# Fitting a helical binder between aromatic rings and positive charges

How does a small helical protein hold on to a surface that mixes aromatic rings, positive charges and exposed loop backbone? The rings invite nonpolar packing, while the charges and backbone need polar partners to make up for the water they lose. That is the problem posed by our target, a DUF1801 domain-containing protein from a Chitinophagales bacterium.

Here is the target: MNDLDVFFHDLPRGEKEIALRLRELVLAAAPDFEEKFSYGVPYYFRHSRITCIWPASAPGGPKRGVFIGICRGHLMSNTQGLIEMGNRMQFGLIRYYDVKEIKAEPLMEILQEAIMVDDEIFRAKKIRNRSAGKRR

And here is our starting minibinder, 81 residues long: SELIERFADIFAAVFAPYFDEAQVSAFKEEYRKKLRKIAENLPPEEHYEEFKEVFIDFIEEFIDDSFQEKAIQLMEDKLAQ

The predicted pose of the binder on its target:
């Protein structure tokens, strides 16, 4: 059992149920996600930070339940209306208080869009770096 | 130290528009830890530039590319005050 498995296993029951379901959906969205502990919570990486799972019991967590964070929430279409931006210009989140609130299909659409955004940014950086090298 | 707390306060102000308050607090504490290590291991005349380098590293890691120039400029502006 790795450190991430221990983190999820040790969560209080209400938070654990939500967090495990979110983890399942996140890993289903991209089997090649790199799952890392970052600042006390699980983060999911491809080219950069894409999403995180933040339970109430973790530092900086919500008062209750779990949220899933969208690291570039400002770039999401949010056609599902699920992403809360608050006053934040970048980080978005979706709050869950019960595992039954998780609607897999719209959440999967959001996760897949977040993966695409990450890929597009990476591709744009790769082109810019190639162009900067040619300028000398 | 006074320089570490000045940099940490500016750090929080630069990050606050983009992230949740609790995230900014967590990032600020990690930044402060890195600055303390620098202060323990390098002479005072190197602190300012090293603190700034670490600040930029955090900006590049967490703040989206579209905001990075603005965030760096705000850091520079606040440090100049």
């Amino acid at each position: 059992m790795n450190d991430l498995d221990v983190f999820f296993h040790d969560l209080p029951r209400g938070e654990k149920e939500i967090a495990l379901r979110l983890r399942e959906l996140v890993l289903a969205a991209a089997p090649d996600f790199e799952e890392k502990f970052s600042y006390g919570v699980p983060y999911y990486f491809r080219h950069s930070r894409i999403t995180c799972i933040w339970p109430a019991s973790a530092p900086g967590g919500p008062k209750r339940g779990v949220f899933i964070g969208i690291c570039r929430g400002h770039l999401m279409s949010n056609t599902q209306g699920l992403i809360e931006m608050g006053n934040r210009m970048q980080f978005g989140l979706i709050r869950y208080y019960d595992v039954k609130e998780i609607k897999a299909e719209p959440l999967m659409e959001i996760l897949q869009e977040a993966i695409m955004v990450d890929d597009e940014i990476f591709r744009a950086k790769k082109i810019r770096n190639r162009s900067a090298g040619k300028r000398r | 130290s006074e320089l570490i707390e000045r940099f940490a306060d500016i750090f929080a102000a630069v990050f606050a528009p983009y992230f949740d308050e609790a995230q900014v607090s967590a990032f600020k504490e990690e930044y402060r830890k890195k600055l303390r290590k620098i202060a323990e291991n390098l002479p005072p005349e190197e602190h300012y530039e090293e603190f700034k380098e670490v600040f930029i590293d955090f900006i590049e890691e967490f703040i989206d590319d579209s905001f990075q120039e603005k965030a760096i400029q705000l850091m520079e502006d606040k440090l100049a005050q």

Every structure and outcome here is computed, not measured. Each step makes its swaps on the baseline, the best design so far.

## The polar edge

We begin with glycine in place of Asp20 and glutamine in place of Ser66. The predicted outcome is a large gain in binding. In the binder's first loop, position 20 gives up a salt bridge to the target's Arg88. On helix 4, Gln66 hydrogen-bonds to the target's His74, which serine hardly reaches. Either the longer reach or glycine's backbone freedom could be responsible. Both swaps enter the baseline.

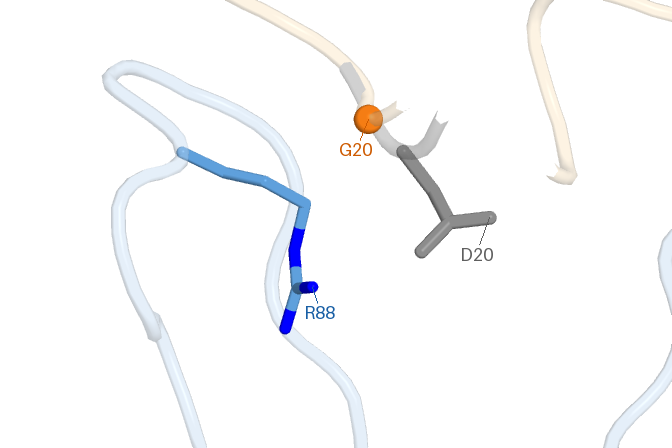
Glycine in place of Asp20 near the target's Arg88, with the old side chain gray, the new orange and target residues blue. Each close-up shows one of several predicted models, with close polar atoms joined by dashes; the discussion ignores those that don't recur across predictions.

## The target's Tyr39, Arg49 and Met89

Next comes tyrosine in place of Phe27, on helix 2, with tryptophan in place of Phe58, on helix 3. Predicted affinity comes out about even with the baseline. Tyr27 turns glancing contacts into packing against the target's Tyr39 and Trp54 and a hydrogen bond to its Tyr43, while position 58 stays against Tyr39. But the binder's Glu61 loses its hydrogen bond to Tyr39, so gains and losses may cancel. We keep neither swap.

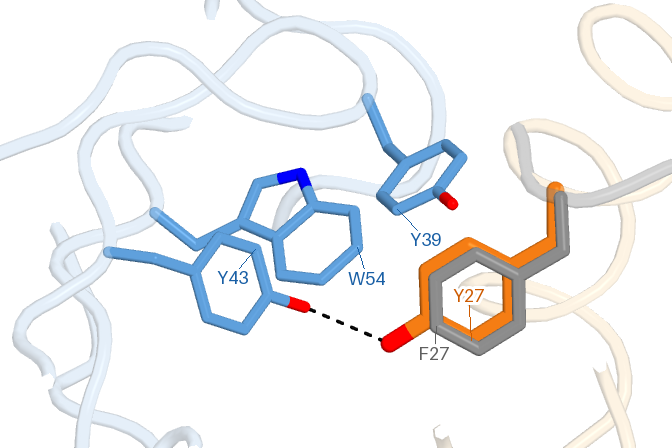
Tyrosine in place of Phe27, among the target's Tyr39, Tyr43 and Trp54.

Now take alanine in place of Tyr18, on helix 1, and lysine in place of Glu61, on helix 3. Our model estimates diminished binding, and the baseline stands. Ala18 keeps the backbone hydrogen bonds but loses the ring's packing against the target's Met89. Lys61 forfeits the bonds to the target's Tyr39 and Arg49 and brings like charges near each other. Either change could hurt.

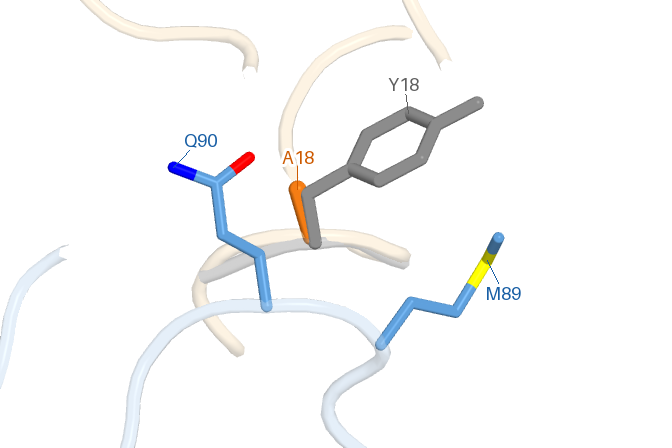
Alanine in place of Tyr18, beside the target's Met89 and Gln90.

What about asparagine in place of Phe27 and aspartate in place of Glu61? Incorporating them is expected to leave affinity much the same, so neither stays. Asn27 rests against the target's Tyr39. The shorter Asp61 loses the hydrogen bond to that tyrosine but keeps the salt bridge to the target's Arg49, suggesting that charge matters more than length here.

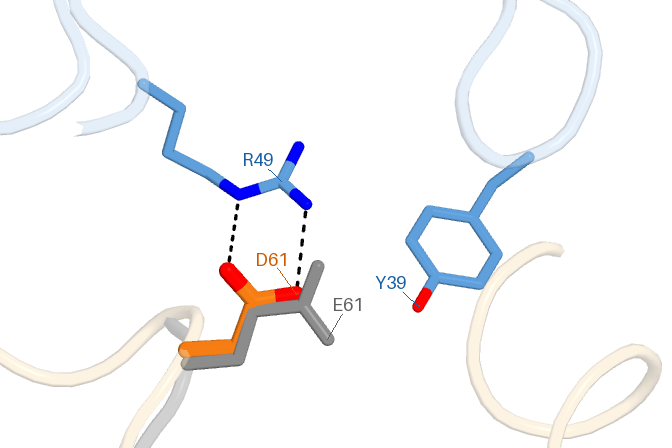
Aspartate in place of Glu61, with the target's Tyr39 and Arg49.

## The aromatic patch and its neighbors

At the start of helix 2, we put glycine in place of Ala22 and proline in place of Gln23. Once they are in, the binder is predicted to bind more tightly, and both join the baseline. The contacts don't explain why: position 22 still grazes the target's Gly60, and position 23 still lies against its Trp54 and Phe91. Proline often suits a helix's first turn, which may help.

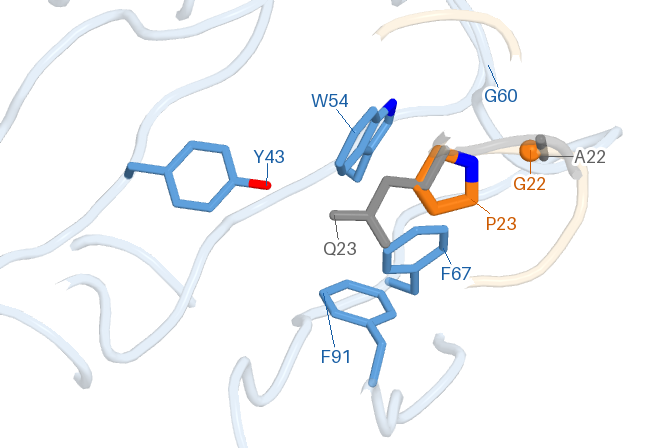
Proline in place of Gln23 and glycine in place of Ala22, near the target's Trp54, Gly60 and Phe91.

The next step puts valine in place of Glu30, on helix 2, and histidine in place of Phe58. Scoring them suggests essentially unchanged binding, so we keep neither. Both positions still lean on the target's Tyr39. His58 gains a hydrogen bond to it as the binder's Glu61 loses one, plausibly an even trade.

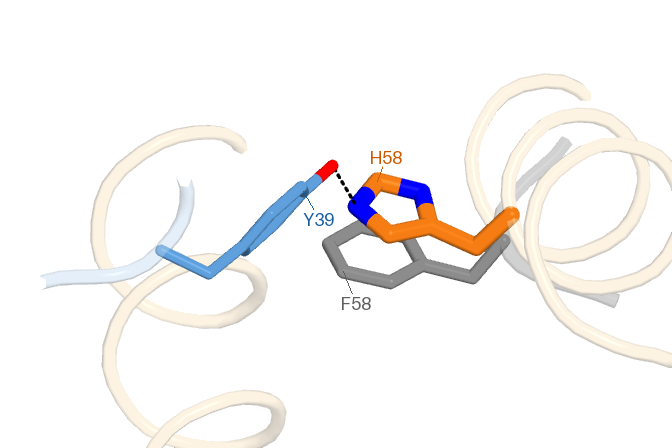
Histidine in place of Phe58, beside the target's Tyr39.

Now consider methionine in place of Phe19, alanine in place of Gly20 and tyrosine in place of Pro23. The computed outcome is a large loss of binding. Met19 retains contact with the target's Phe91, Ala20 joins it, and Tyr23 adds the target's Tyr43. Yet the binder's Tyr18 loses a backbone hydrogen bond, and its Ala26 comes off the target's Trp54 and Pro59. Added bulk may unseat this turn. All three are dropped.

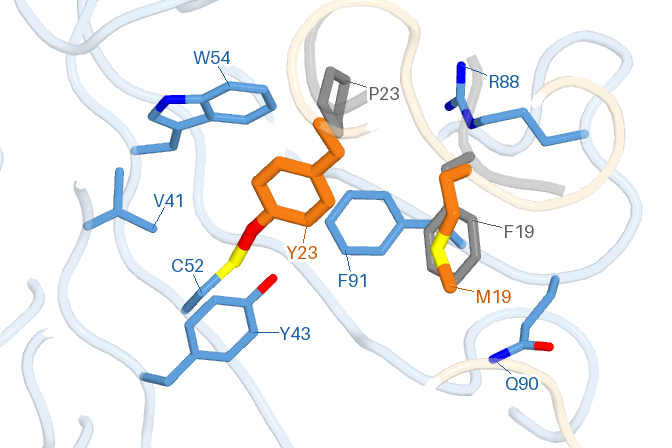
Tyrosine in place of Pro23 and methionine in place of Phe19, near the target's Tyr43, Trp54 and Phe91.

Then we try methionine in place of Glu61 and valine in place of Asp64, in the loop before helix 4. Modelled affinity falls behind the baseline, which we retain. Both nonpolar side chains pack against the target, but the salt bridges to its Arg49 and Arg72 vanish, along with hydrogen bonds to its Tyr39 and His74. Packing seems a poor substitute for that polar network.

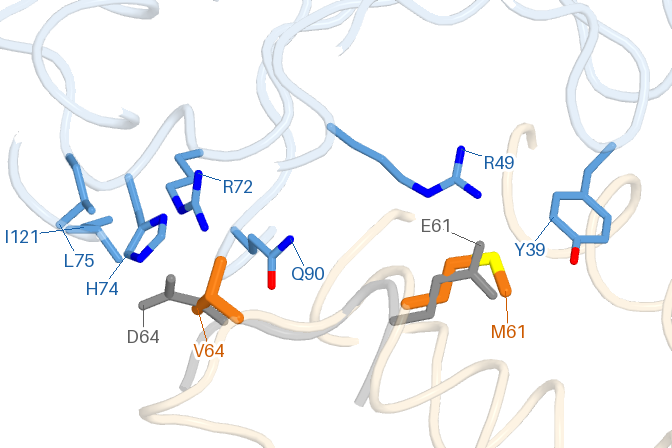
Valine in place of Asp64 and methionine in place of Glu61, with the target's Tyr39, Arg49, Arg72 and His74.

Next is tryptophan in place of Gly20, with isoleucine in place of Phe27. Our model estimates sharply diminished binding, and neither stays. Where glycine makes almost no contact, Trp20 reaches the target's Trp54, Phe67, Phe91 and Leu93 and hydrogen-bonds to its Gly60 backbone. Ile27 still meets the target's Tyr39. However, the binder's Pro23, Ala26 and Phe58 each lose packing, so the big ring may win its contacts by displacing others.

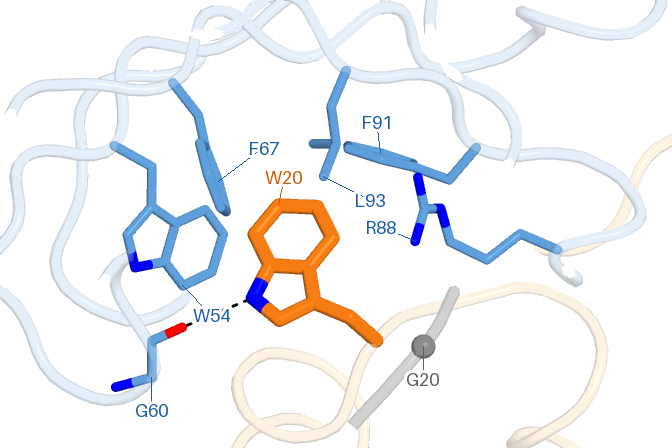
Tryptophan in place of Gly20, among the target's Trp54, Gly60, Phe67, Phe91 and Leu93.

Alanine in place of Tyr18 returns, now with serine in place of Gly22. Incorporating the pair is predicted to reduce affinity, so the baseline holds. Ser22 adds hydrogen bonds to the target's backbone at Gly60 and Gly61, while Ala18 gives up packing against its Met89 and Gln90. Two losses sharing this alanine point toward the missing ring, though neither isolates it.

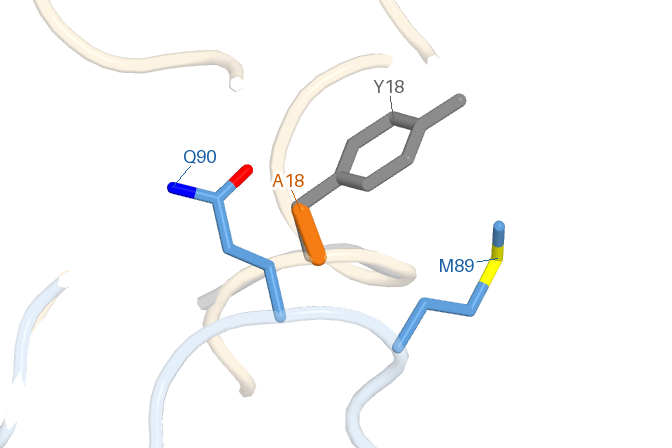
Alanine in place of Tyr18, next to the target's Met89 and Gln90.

## Along the binder's helices and connecting loops

We move to leucine in place of Phe58 and serine in place of Asp64. With both installed, the binder is expected to bind about as before, and we keep neither. Leu58 only brushes the target's Tyr39. Ser64 loses the salt bridge to the target's Arg72 but preserves hydrogen bonds to its His74 and Gln90, so that bridge looks dispensable.

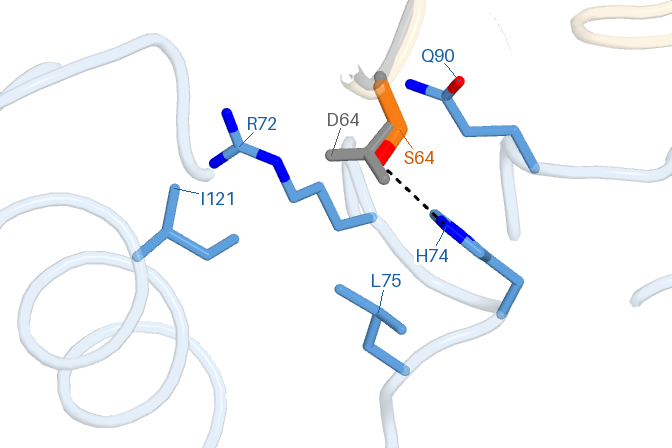
Serine in place of Asp64, near the target's Arg72, His74 and Gln90.

Now come lysine in place of Arg6, valine in place of Ala26 and leucine in place of Phe62. Scoring them predicts better binding, and all three enter the baseline. Position 6 has no lasting target contact, and Leu62 preserves phenylalanine's contacts with the target's Tyr39, Arg49 and Gln90. On helix 2, Val26 adds the target's Tyr39 to the Trp54 and Pro59 that alanine touches. A snugger fit there is plausible, but we cannot apportion the credit.

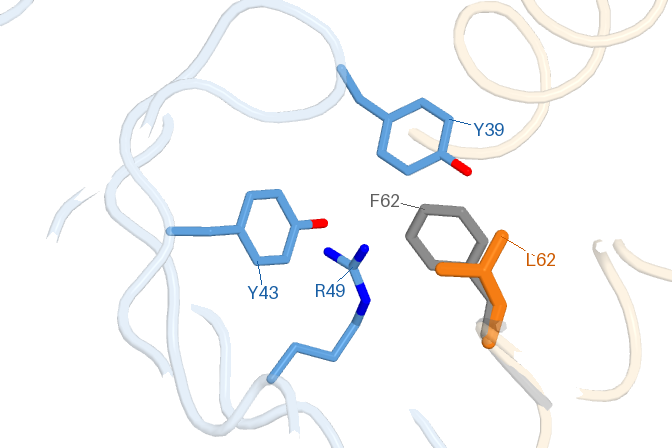
Leucine in place of Phe62, with the target's Tyr39, Tyr43 and Arg49.

Leading into helix 4, we put valine in place of Ile63 and asparagine in place of both Asp64 and Asp65. The predicted outcome is no real change in binding, and the baseline stays. Position 63 remains marginal. The salt bridges to the target's Arg72 and Lys125 go, although Asn64 hydrogen-bonds to Arg72. Neutral polar groups apparently suffice here.

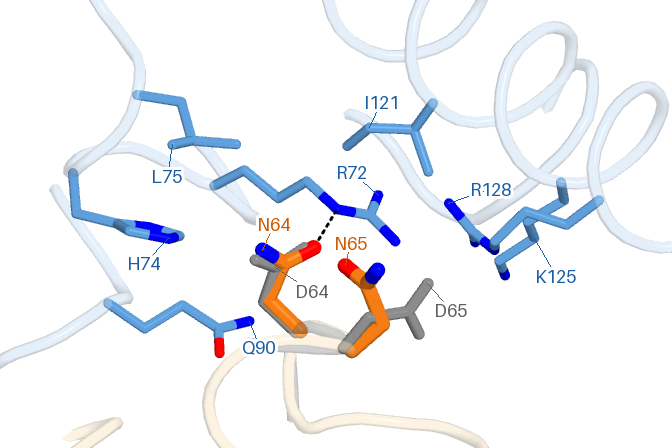
Asparagine in place of Asp64 and Asp65, near the target's Arg72, His74, Lys125 and Arg128.

What about aspartate in place of Tyr18 and histidine in place of the binder's Phe67? Computed affinity comes out behind the baseline, so both are dropped. Asp18 keeps the backbone bonds but, like alanine, loses the target's Met89. His67 preserves packing against the target's His74 and Met89, although neighboring Gln66 loses its hydrogen bond. Either site could contribute.

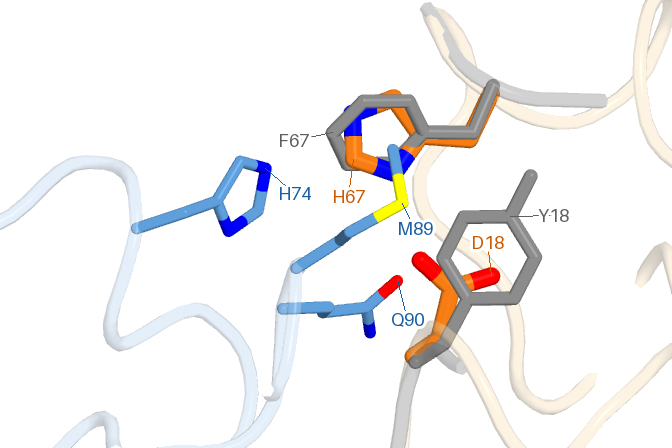
Aspartate in place of Tyr18 and histidine in place of Phe67, with the target's His74, Met89 and Gln90.

On helix 3, we try arginine in place of Ile56 and glutamate in place of Asp57. Our model estimates little change in binding, which fits positions that make no sustained contact with the target before or after. Neither is carried forward.

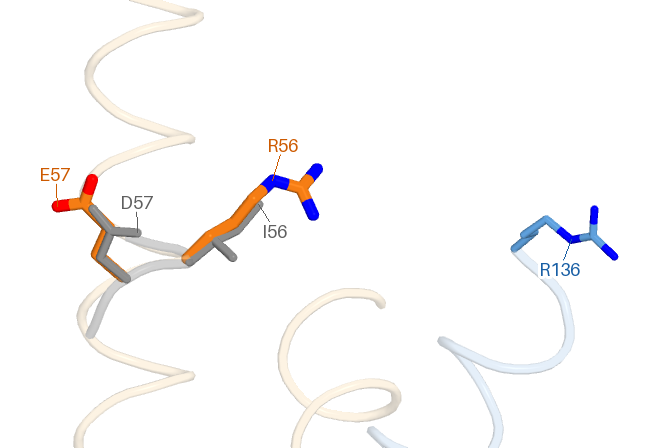
Glutamate in place of Asp57 and arginine in place of Ile56, with the target's Arg136.

Now take leucine in place of both Val26 and Glu61, with asparagine in place of Asp64. Incorporating these is predicted to reduce affinity greatly, so none stays. Leu26 keeps valine's partners, and Asn64 again trades a salt bridge for a hydrogen bond, a change tolerated earlier. Leu61 loses its polar bonds to the target's Tyr39 and Arg49. That is the likeliest cause, though crowding at position 26 remains possible.

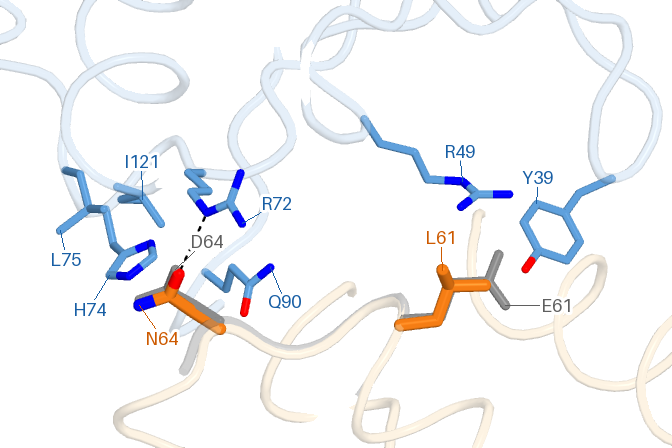
Asparagine in place of Asp64 and leucine in place of Glu61, with the target's Tyr39, Arg49, Arg72 and His74.

## The whole interface

Our best design carries Lys6, Gly20, Gly22, Pro23, Val26, Leu62 and Gln66. It is predicted to bind far better than the start, through a confidently modelled interface.

Here is its sequence: SELIEKFADIFAAVFAPYFGEGPVSVFKEEYRKKLRKIAENLPPEEHYEEFKEVFIDFIEELIDDQFQEKAIQLMEDKLAQ

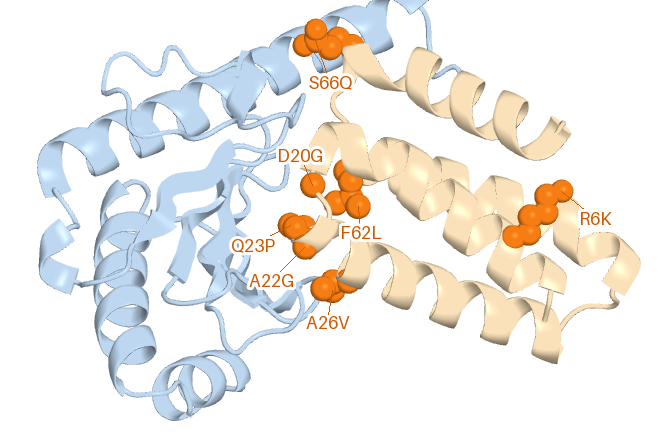
The final complex, with the target pale blue, the binder pale orange and side chains that differ from the start as orange spheres.

So what does this target want? Remembering that no swap is tested alone, the predictions favor backbone pairing between binder positions 17 and 18 and the target's loop from Met89 to Phe91, with a tyrosine ring at 18 against Met89. They favor a compact turn with glycine at 20 and proline at 23, and moderate nonpolar side chains at 26 and 62 against the target's Tyr39. They also favor an acid at 61 facing the target's Arg49, and hydrogen-bonding side chains at 64 and 66 for its His74. Binder positions 27, 30 and 58 appear more forgiving, as do the charges at 64 and 65.

The predictions argue against removing the ring at 18, removing the negative charge at 61, or adding bulk at 20 and 23, however attractive the new contacts look.